Editing an antibody Fv against a YCII-related protein

The target is a YCII-related domain-containing protein from Gammaproteobacteria: MYAVILLKDPERFARERWEQVPDLVDYEGGSYSLRAGPRQPLPTDREWDPVAVYALDELTEEEFQDLYASHRPHVAELGLKY

The starting Fv, numbered sequentially along each chain: VH: QVQLVESGGGVVQPGTSLRLSCAASGFTFSDYNMHWVRQAPGKGLEWVAIIWDDGDDKYYADSVKGRFTISRDNSRNTLYLQMNSLRAEDTAVYYCAKDLFGGGSPDPGIMDHWGQGTLVTVSS VL: DIQMTQSPSTLSASVGDRVTITCRASQSVIIQLAWYQQKPGKAPKLLIYKASILQSGVPLRFSGSGSGTEFTLTISSLQPDDFATYYCQQYQQIPTFGQGTKVEIK

Structure prediction before any mutation:
């Protein structure tokens, strides 16, 4: 089971749980690519499922990094480490 | 123009301690995670440790856990590796390396700039 | 930890040859894979990250491909500057390197 975050734009994201994390997926009419993870984090305060992050396939790497940074302060799954 | 310069290597006896330093310039040091990677003579690369940009989180290879401590001083743009209880198998060139992206990135562990390395020889 | 295994360990080739190096992971790393080049007495140099993205300043003859557990580094036409040892490294979890592939002149 994977914790899935789909970053839509600077204000919106979706939170899902999937049994598989394909490289590309159609989600709500958009083509999303796997951009980070799935990572198996080792947090000190709880166990986490592996986290996978998707964004629209059309985004450049720079655009994805900016989008990720805009959500990271408020989305717990995006702050996890090794 | 990123520069990383390691120092503090030398020849030491098993069971002793040694502290390595890495002086950083040409980038905003406090924004980036940093790594130590070592290479035994004639051998491959072995990742040793990572420290996050603010110094709060640290992770180590199993081979050095409990003996080595990574640390940083962001006011001096310097990364450190404290090596205690040194063993012959710790003999290696030690490199410091910069993470490609800032500490908030989803992809820690890509090492885009490396120092020249400093040799540590542990011989009985 | 994720174990990385490269093949071949040593490769003999001539200038102009197409060279392919394989890296296998003990479990999926998706695309969280980097390639490094190292010449004797020098620090490693990042070539590729995210399996296929060339680092700035790396010649276009280098390319990477693969996903999951199997990855390749390809040099389309080997040049004298390319005789070196190459390492793959995963960053899906705690970083681990492959054992290296030495590319030697035939």
């Amino acid at each position: 089971m994977y914790a899935v975050i789909l970053l839509k734009d600077p204000e919106r994201f979706a939170r899902e749980r999937w049994e598989q994390v394909p490289d590309l997926v159609d989600y709500e009419g958009g083509s999303y690519s796997l951009r980070a993870g799935p990572r198996q984090p080792l947090p000190t305060d709880r166990e986490w499922d592996p986290v996978a992050v998707y964004a629209l396939d059309e985004l450049t790497e720079e655009e994805f990094q900016d989008l990720y940074a805009s959500h990271r302060p408020h989305v717990a799954e995006l702050g996890l480490k090794y | 123009q990123v520069q990383l310069v390691e120092s503090g290597g030398g020849v030491v006896q098993p069971g002793t301690s040694l502290r390595l330093s890495c002086a950083a310039s040409g980038f905003t040091f406090s924004d980036y995670n940093m790594h130590w990677v070592r290479q035994a003579p004639g051998k491959g690369l072995e990742w040793v440790a990572i420290i996050w940009d603010d110094g709060d989180d640290k992770y180590y290879a199993d081979s050095v856990k409990g003996r080595f401590t990574i640390s940083r001083d962001n006011s001096r743009n310097t990364l450190y590796l404290q090596m205690n209880s040194l063993r012959a198998e710790d003999t290696a060139v030690y490199y410091c390396a910069k993470d490609l992206f800032g500490g908030g990135s989803p992809d820690p562990g890509i090492m885009d700039h490396w120092g020249q390395g400093t040799l540590v020889t542990v011989s009985s | 930890d994720i174990q990385m295994t490269q093949s071949p360990s040593t490769l003999s080739a001539s200038v102009g040859d197409r060279v392919t190096i394989t890296c296998r992971a003990s479990q999926s790393v998706i695309i969280q894979l980097a390639w490094y080049q190292q010449k004797p007495g020098k620090a490693p140099k990042l070539l590729i990250y995210k399996a296929s993205i060339l680092q700035s300043g790396v010649p276009l003859r280098f390319s990477g491909s693969g996903s999951g557990t199997e990855f390749t580094l390809t040099i389309s036409s080997l040049q004298p500057d390319d005789f070196a040892t190459y390492y793959c490294q995963q960053y899906q979890q705690i970083p681990t390197f492959g054992q290296g592939t030495k590319v030697e002149i035939k």

All structures and binding effects here are computed predictions, not experimental findings.

Q: VH P108 rests against target Y82. Does VH P108->M improve the fit?

A: No, predicted binding is about unchanged. Methionine keeps that contact and adds a backbone hydrogen bond to target R39, so either nonpolar residue seems to serve. The starting design remains the incumbent, the best so far and the basis for the next mutant.

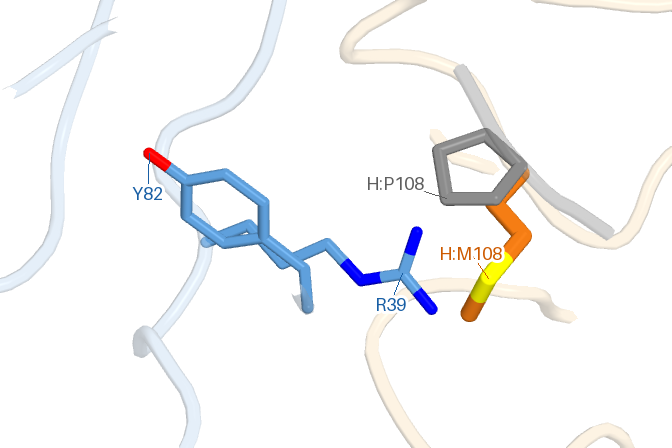
VH P108->M beside target R39 and Y82, with the old side chain gray, the new one orange and target residues blue. These views use one predicted model apiece and draw its polar contacts as dashes; the description keeps to bonds found in a majority of the models.

Q: VL K50 hydrogen-bonds to the backbone of target R35, and VL I94 touches target Y82. What do VL K50->Y and I94->F do to affinity?

A: They reduce predicted affinity, and no reliable pose emerges. Losing the lysine's bond or crowding the interface with rings could be responsible.

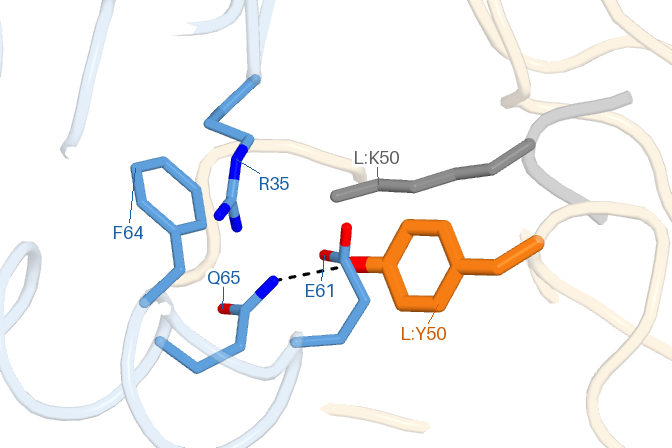
VL K50->Y with target R35, E61, F64 and Q65.

Q: VH G104 grazes target Y68 and R72, while VL K50 bonds to target R35. Are VH G104->D and VL K50->E worth making?

A: Probably not; binding is predicted to fall sharply. The pose is uncertain, but the glutamate may be repelled by nearby target E61.

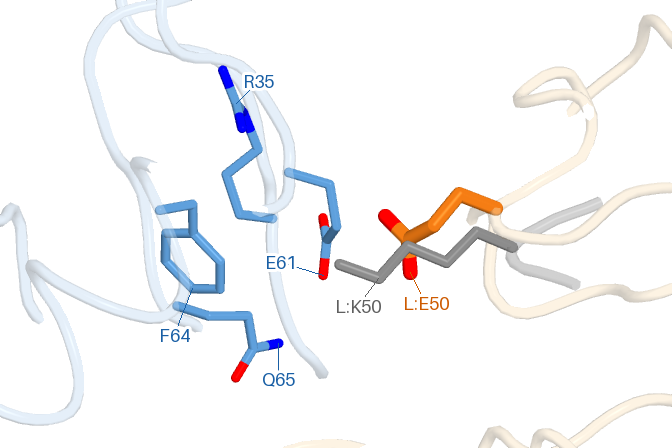
VL K50->E with target R35, E61, F64 and Q65.

Q: VH D57 forms a salt bridge with target K81, and VH F101 brushes target E61 and Q65. Claim: VH D57->W with F101->R beats the incumbent. Agree or disagree?

A: Disagree; modelled binding is worse, with no dependable pose. Tryptophan cannot keep the salt bridge, a plausible cost, though either edit could be at fault.

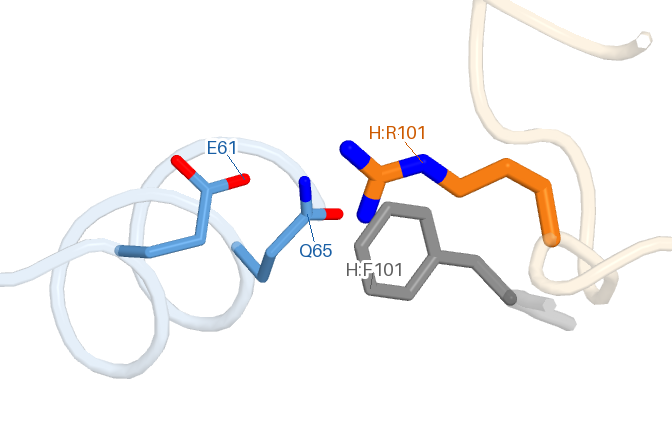
VH F101->R laid onto the earlier design's pose, near target E61 and Q65.

Q: VH G104 only skims target Y68 and R72. Briefly, how does VH G104->E change binding?

A: It leaves predicted binding about as is. Glutamate lies against target R72 and bonds to it through its own backbone, but the new contacts bring no clear benefit.

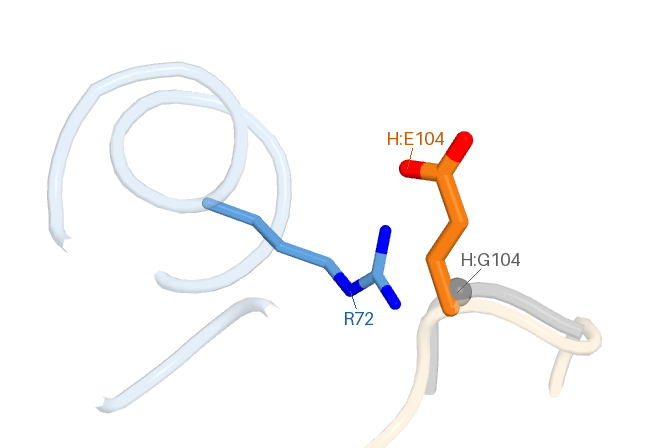
VH G104->E beside target R72.

Q: VH D107 sits at the edge of target R35 and A36. Is VH D107->R bad news?

A: Yes, predicted binding suffers. Without a trustworthy pose, we can only suspect that the added length or reversed charge fits poorly.

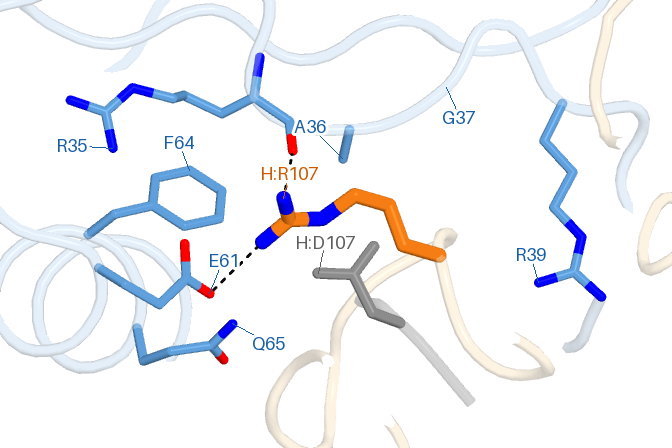
VH D107->R with target R35, A36, R39 and their neighbours.

Q: VL Q92 leans on target R39. Does VL Q92->V improve complementarity?

A: No, computed binding hardly moves. The shorter valine scarcely reaches target P38 and R39, but new contacts elsewhere, including with target Q65, may compensate.

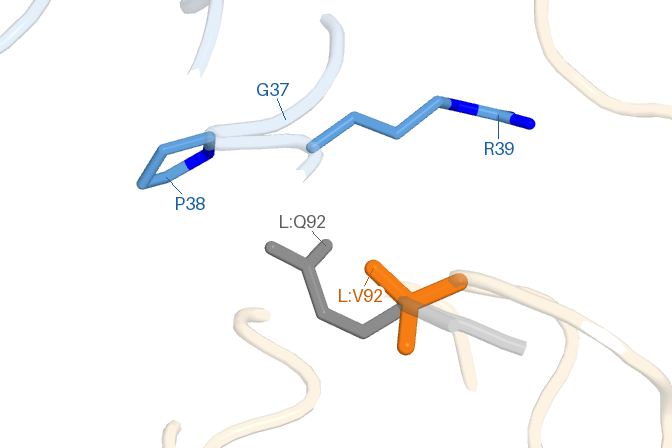
VL Q92->V with target G37, P38 and R39.

Q: VH G104 lightly touches target Y68 and R72, and VL Y91 has no steady partner. What do VH G104->R and VL Y91->F do to affinity?

A: They raise predicted affinity, and this mutant becomes the incumbent. The pose shifts. Arginine stretches along target R72, G79 and K81, hydrogen-bonding to the G79 backbone and, through its own backbone, to target Y68. The VL F91 backbone bonds to target R39. VH D54 gains a salt bridge with target K81, perhaps offsetting the arginine's like charge nearby. Neither edit can take sole credit.

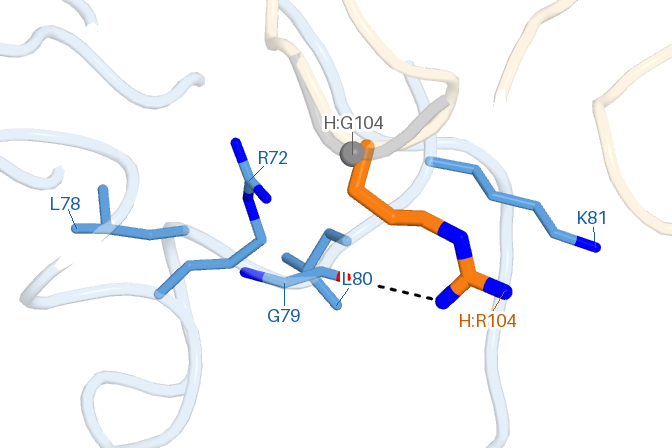
VH G104->R with target R72, G79 and K81, the old binder laid onto the new pose.

Q: VL I30 contacts target P38, and VL K50 now pairs with target E61 as well as bonding to R35. Are VL I30->N and K50->E worth a try?

A: Probably not; a large loss of binding is predicted, with no settled pose. Turning a salt bridge into two facing acids is a likely cause, though losing the nonpolar isoleucine may contribute.

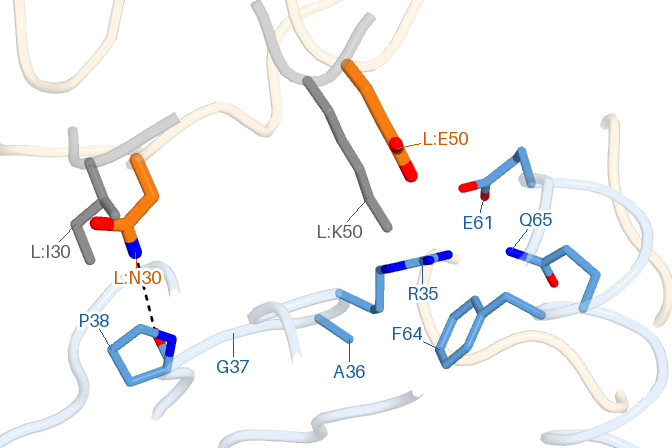
VL K50->E and I30->N with target R35, P38 and E61.

Q: VL Q32 grazes target G37 and R39. Claim: VL Q32->E makes a better binder. Agree or disagree?

A: Agree, it is predicted to bind better and becomes the incumbent. Glutamate only brushes target G37, so its own contacts do not explain the gain; longer-range attraction to target R39 is one possibility. Elsewhere, the VL Q92 backbone gains a bond to target R39, while VL K50 loses its salt bridge and VL I30 leaves target P38.

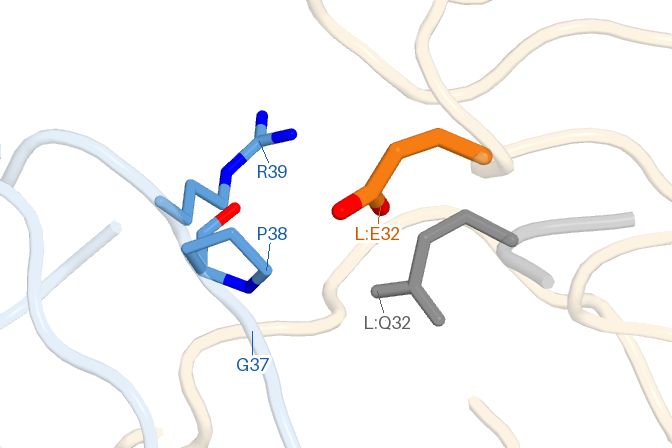
VL Q32->E with target G37, P38 and R39.

Q: VH P106 nestles among target A36, Y68 and Y82. Frankly, does VH P106->F spell trouble?

A: Yes, modelled binding suffers. Phenylalanine keeps those partners and also reaches target G37, R39, V51 and V53, but VH W52 loses target Y82 and VH R104 loses target L80. The bulky ring may gain its contacts at its neighbours' expense.

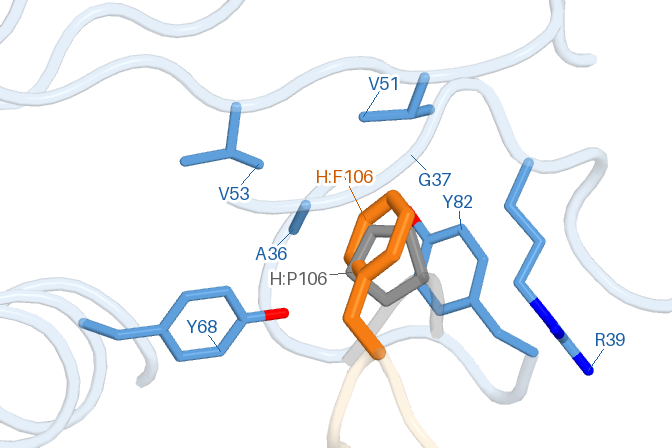
VH P106->F with target A36, V51, V53, Y68 and Y82.

Q: VH R104 lies along target R72 and G79 through K81, with hydrogen bonds to target Y68 and G79. Does VH R104->F improve the fit?

A: No, predicted binding worsens greatly. The pose shifts and phenylalanine touches only target R72. A ring apparently cannot replace arginine's reach and hydrogen-bonding tip.

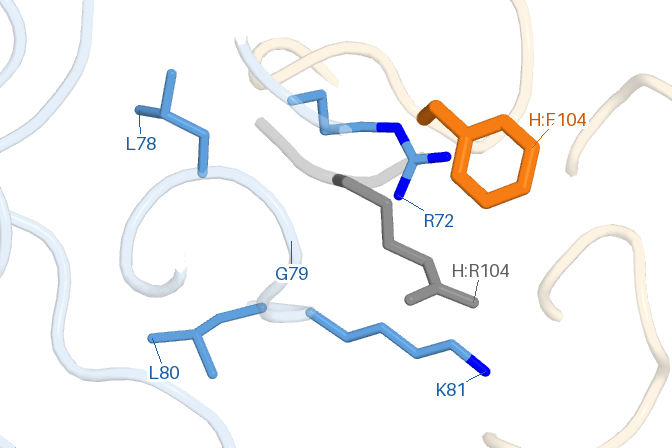
VH R104->F with target R72, G79, L80 and K81.

Q: VH G103 just reaches target L80, while VH R104 spans target R72 and the loop around G79. What do VH G103->F and R104->M do to affinity?

A: They reduce predicted affinity steeply. Both new residues settle against target R72, methionine also meets target A69, and neither holds the loop. Losing arginine again looks costly, although replacing a flexible glycine may matter too.

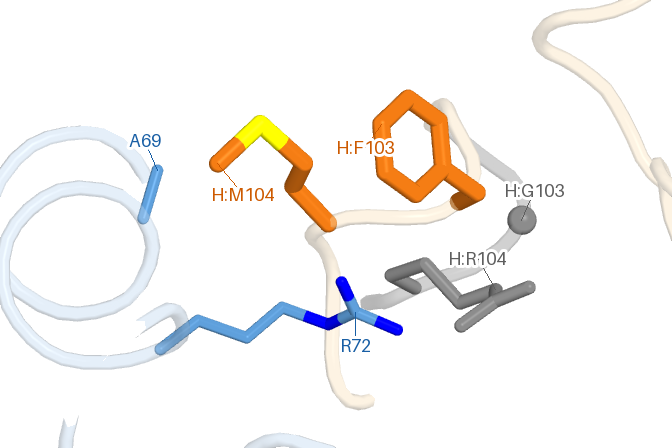
VH R104->M and G103->F with target A69 and R72, the old binder laid onto the new pose.

Q: VH S105 skims target Y68 and Y82; VH D107 touches target A36 and bonds to the G37 backbone. Are VH S105->T and D107->N worth it?

A: Probably not; binding is expected to fall. Both new residues hydrogen-bond to target Q65, and asparagine also to the target R35 backbone. However, the pose shifts and VH W52 and D54 lose target K81, which may outweigh those bonds.

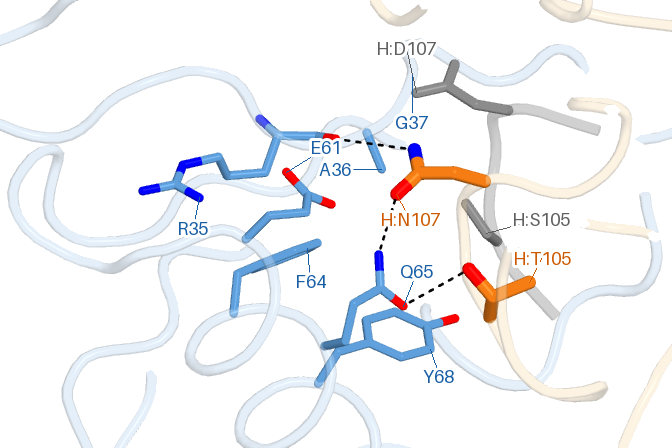
VH D107->N and S105->T with target R35, G37, Q65 and Y68.

Q: VL I30 has no steady target contact in the incumbent. Claim: VL I30->F binds better. Agree or disagree?

A: Agree, predicted binding is far better, and this mutant becomes the incumbent. The ring meets target Y2, V21 and P38, probably covering a nonpolar patch that isoleucine cannot span. Next door, VL I31 gains target L34 and R35, and VL E32 bonds to the target G37 backbone. The gain comes even though VH R104 loses its bonds to target Y68 and G79.

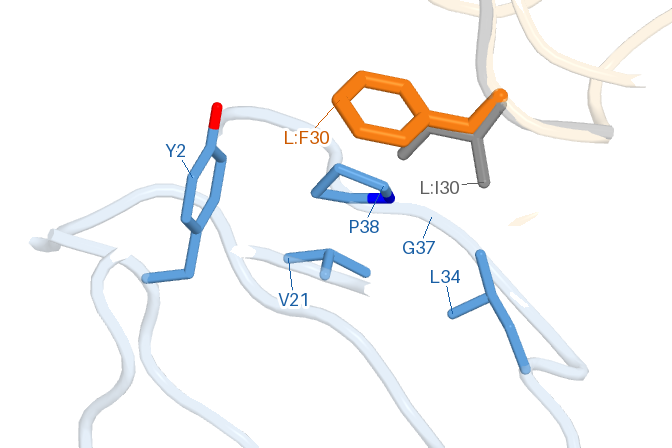
VL I30->F with target Y2, V21 and P38, the old binder laid onto the new pose.

Q: The VL F91 backbone hydrogen-bonds to target R39. How does VL F91->Q change binding?

A: It leaves computed binding much as it is, so the incumbent stays. Glutamine makes the same backbone bond, suggesting that the side chain matters little here.

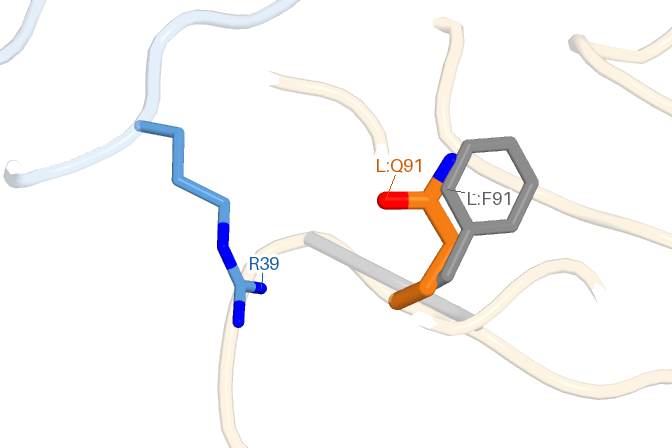
VL F91->Q beside target R39.

Q: VL Q92 bonds to the target P38 backbone through its side chain, and to target R39 through its own backbone. Is VL Q92->D bad news?

A: Yes, predicted binding suffers badly. Only the bond to target R39 survives, as aspartate lacks glutamine's hydrogen-bond donor. Since valine is tolerated in the starting design, the cost may come from placing a charge here, or from losing a bond that the starting design never makes.

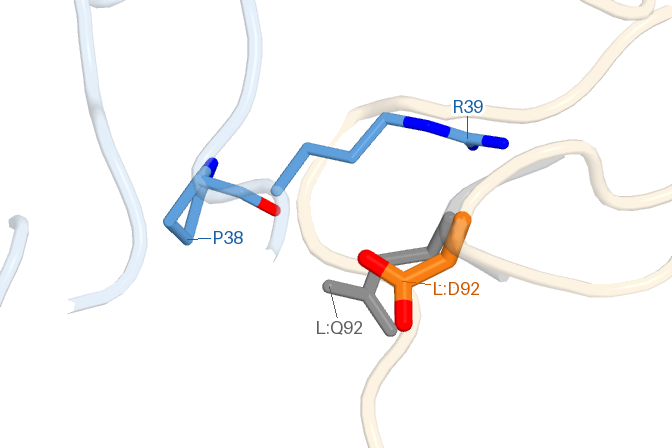
VL Q92->D with target P38 and R39.

The best design carries VH G104->R with VL I30->F, Q32->E and Y91->F. It has a confidently modelled interface and is predicted to bind far better than the start: VH: QVQLVESGGGVVQPGTSLRLSCAASGFTFSDYNMHWVRQAPGKGLEWVAIIWDDGDDKYYADSVKGRFTISRDNSRNTLYLQMNSLRAEDTAVYYCAKDLFGGRSPDPGIMDHWGQGTLVTVSS VL: DIQMTQSPSTLSASVGDRVTITCRASQSVFIELAWYQQKPGKAPKLLIYKASILQSGVPLRFSGSGSGTEFTLTISSLQPDDFATYYCQQFQQIPTFGQGTKVEIK

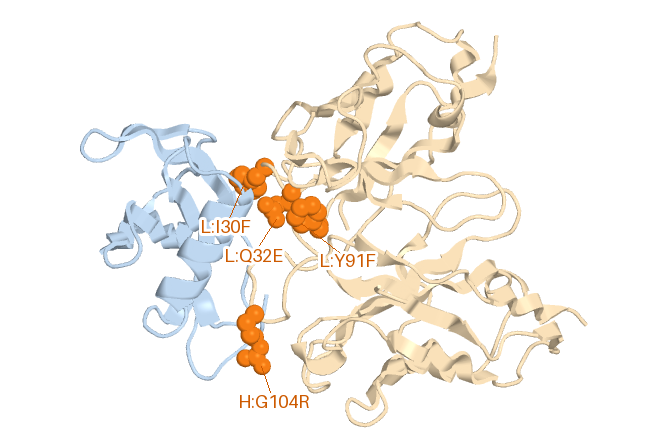
The whole final complex, target pale blue and binder pale orange, with side chains that differ from the start as orange spheres.

Against this target, the predictions favor an aromatic ring at VL 30 on the patch formed by target Y2, V21 and P38, and glutamate at VL 32 beside target G37. They favor lysine at VL 50 for target E61 and the R35 backbone, and glutamine at VL 92 for the target P38 backbone. VL 91 holds target R39 through its backbone and accepts phenylalanine or glutamine.

On VH, they favor arginine at 104 between target R72 and K81, compact proline at 106 against target A36, Y68 and Y82, and aspartate at 107 beside target A36. VH W52 covers target L42, K81 and Y82, while VH D54 and D57 supply acids for target K81.

The predictions argue against phenylalanine at VH 104 or 106, arginine at VH 107 and aspartate at VL 92. They also disfavor replacing VL K50 or VH D57, though that evidence comes only from paired edits.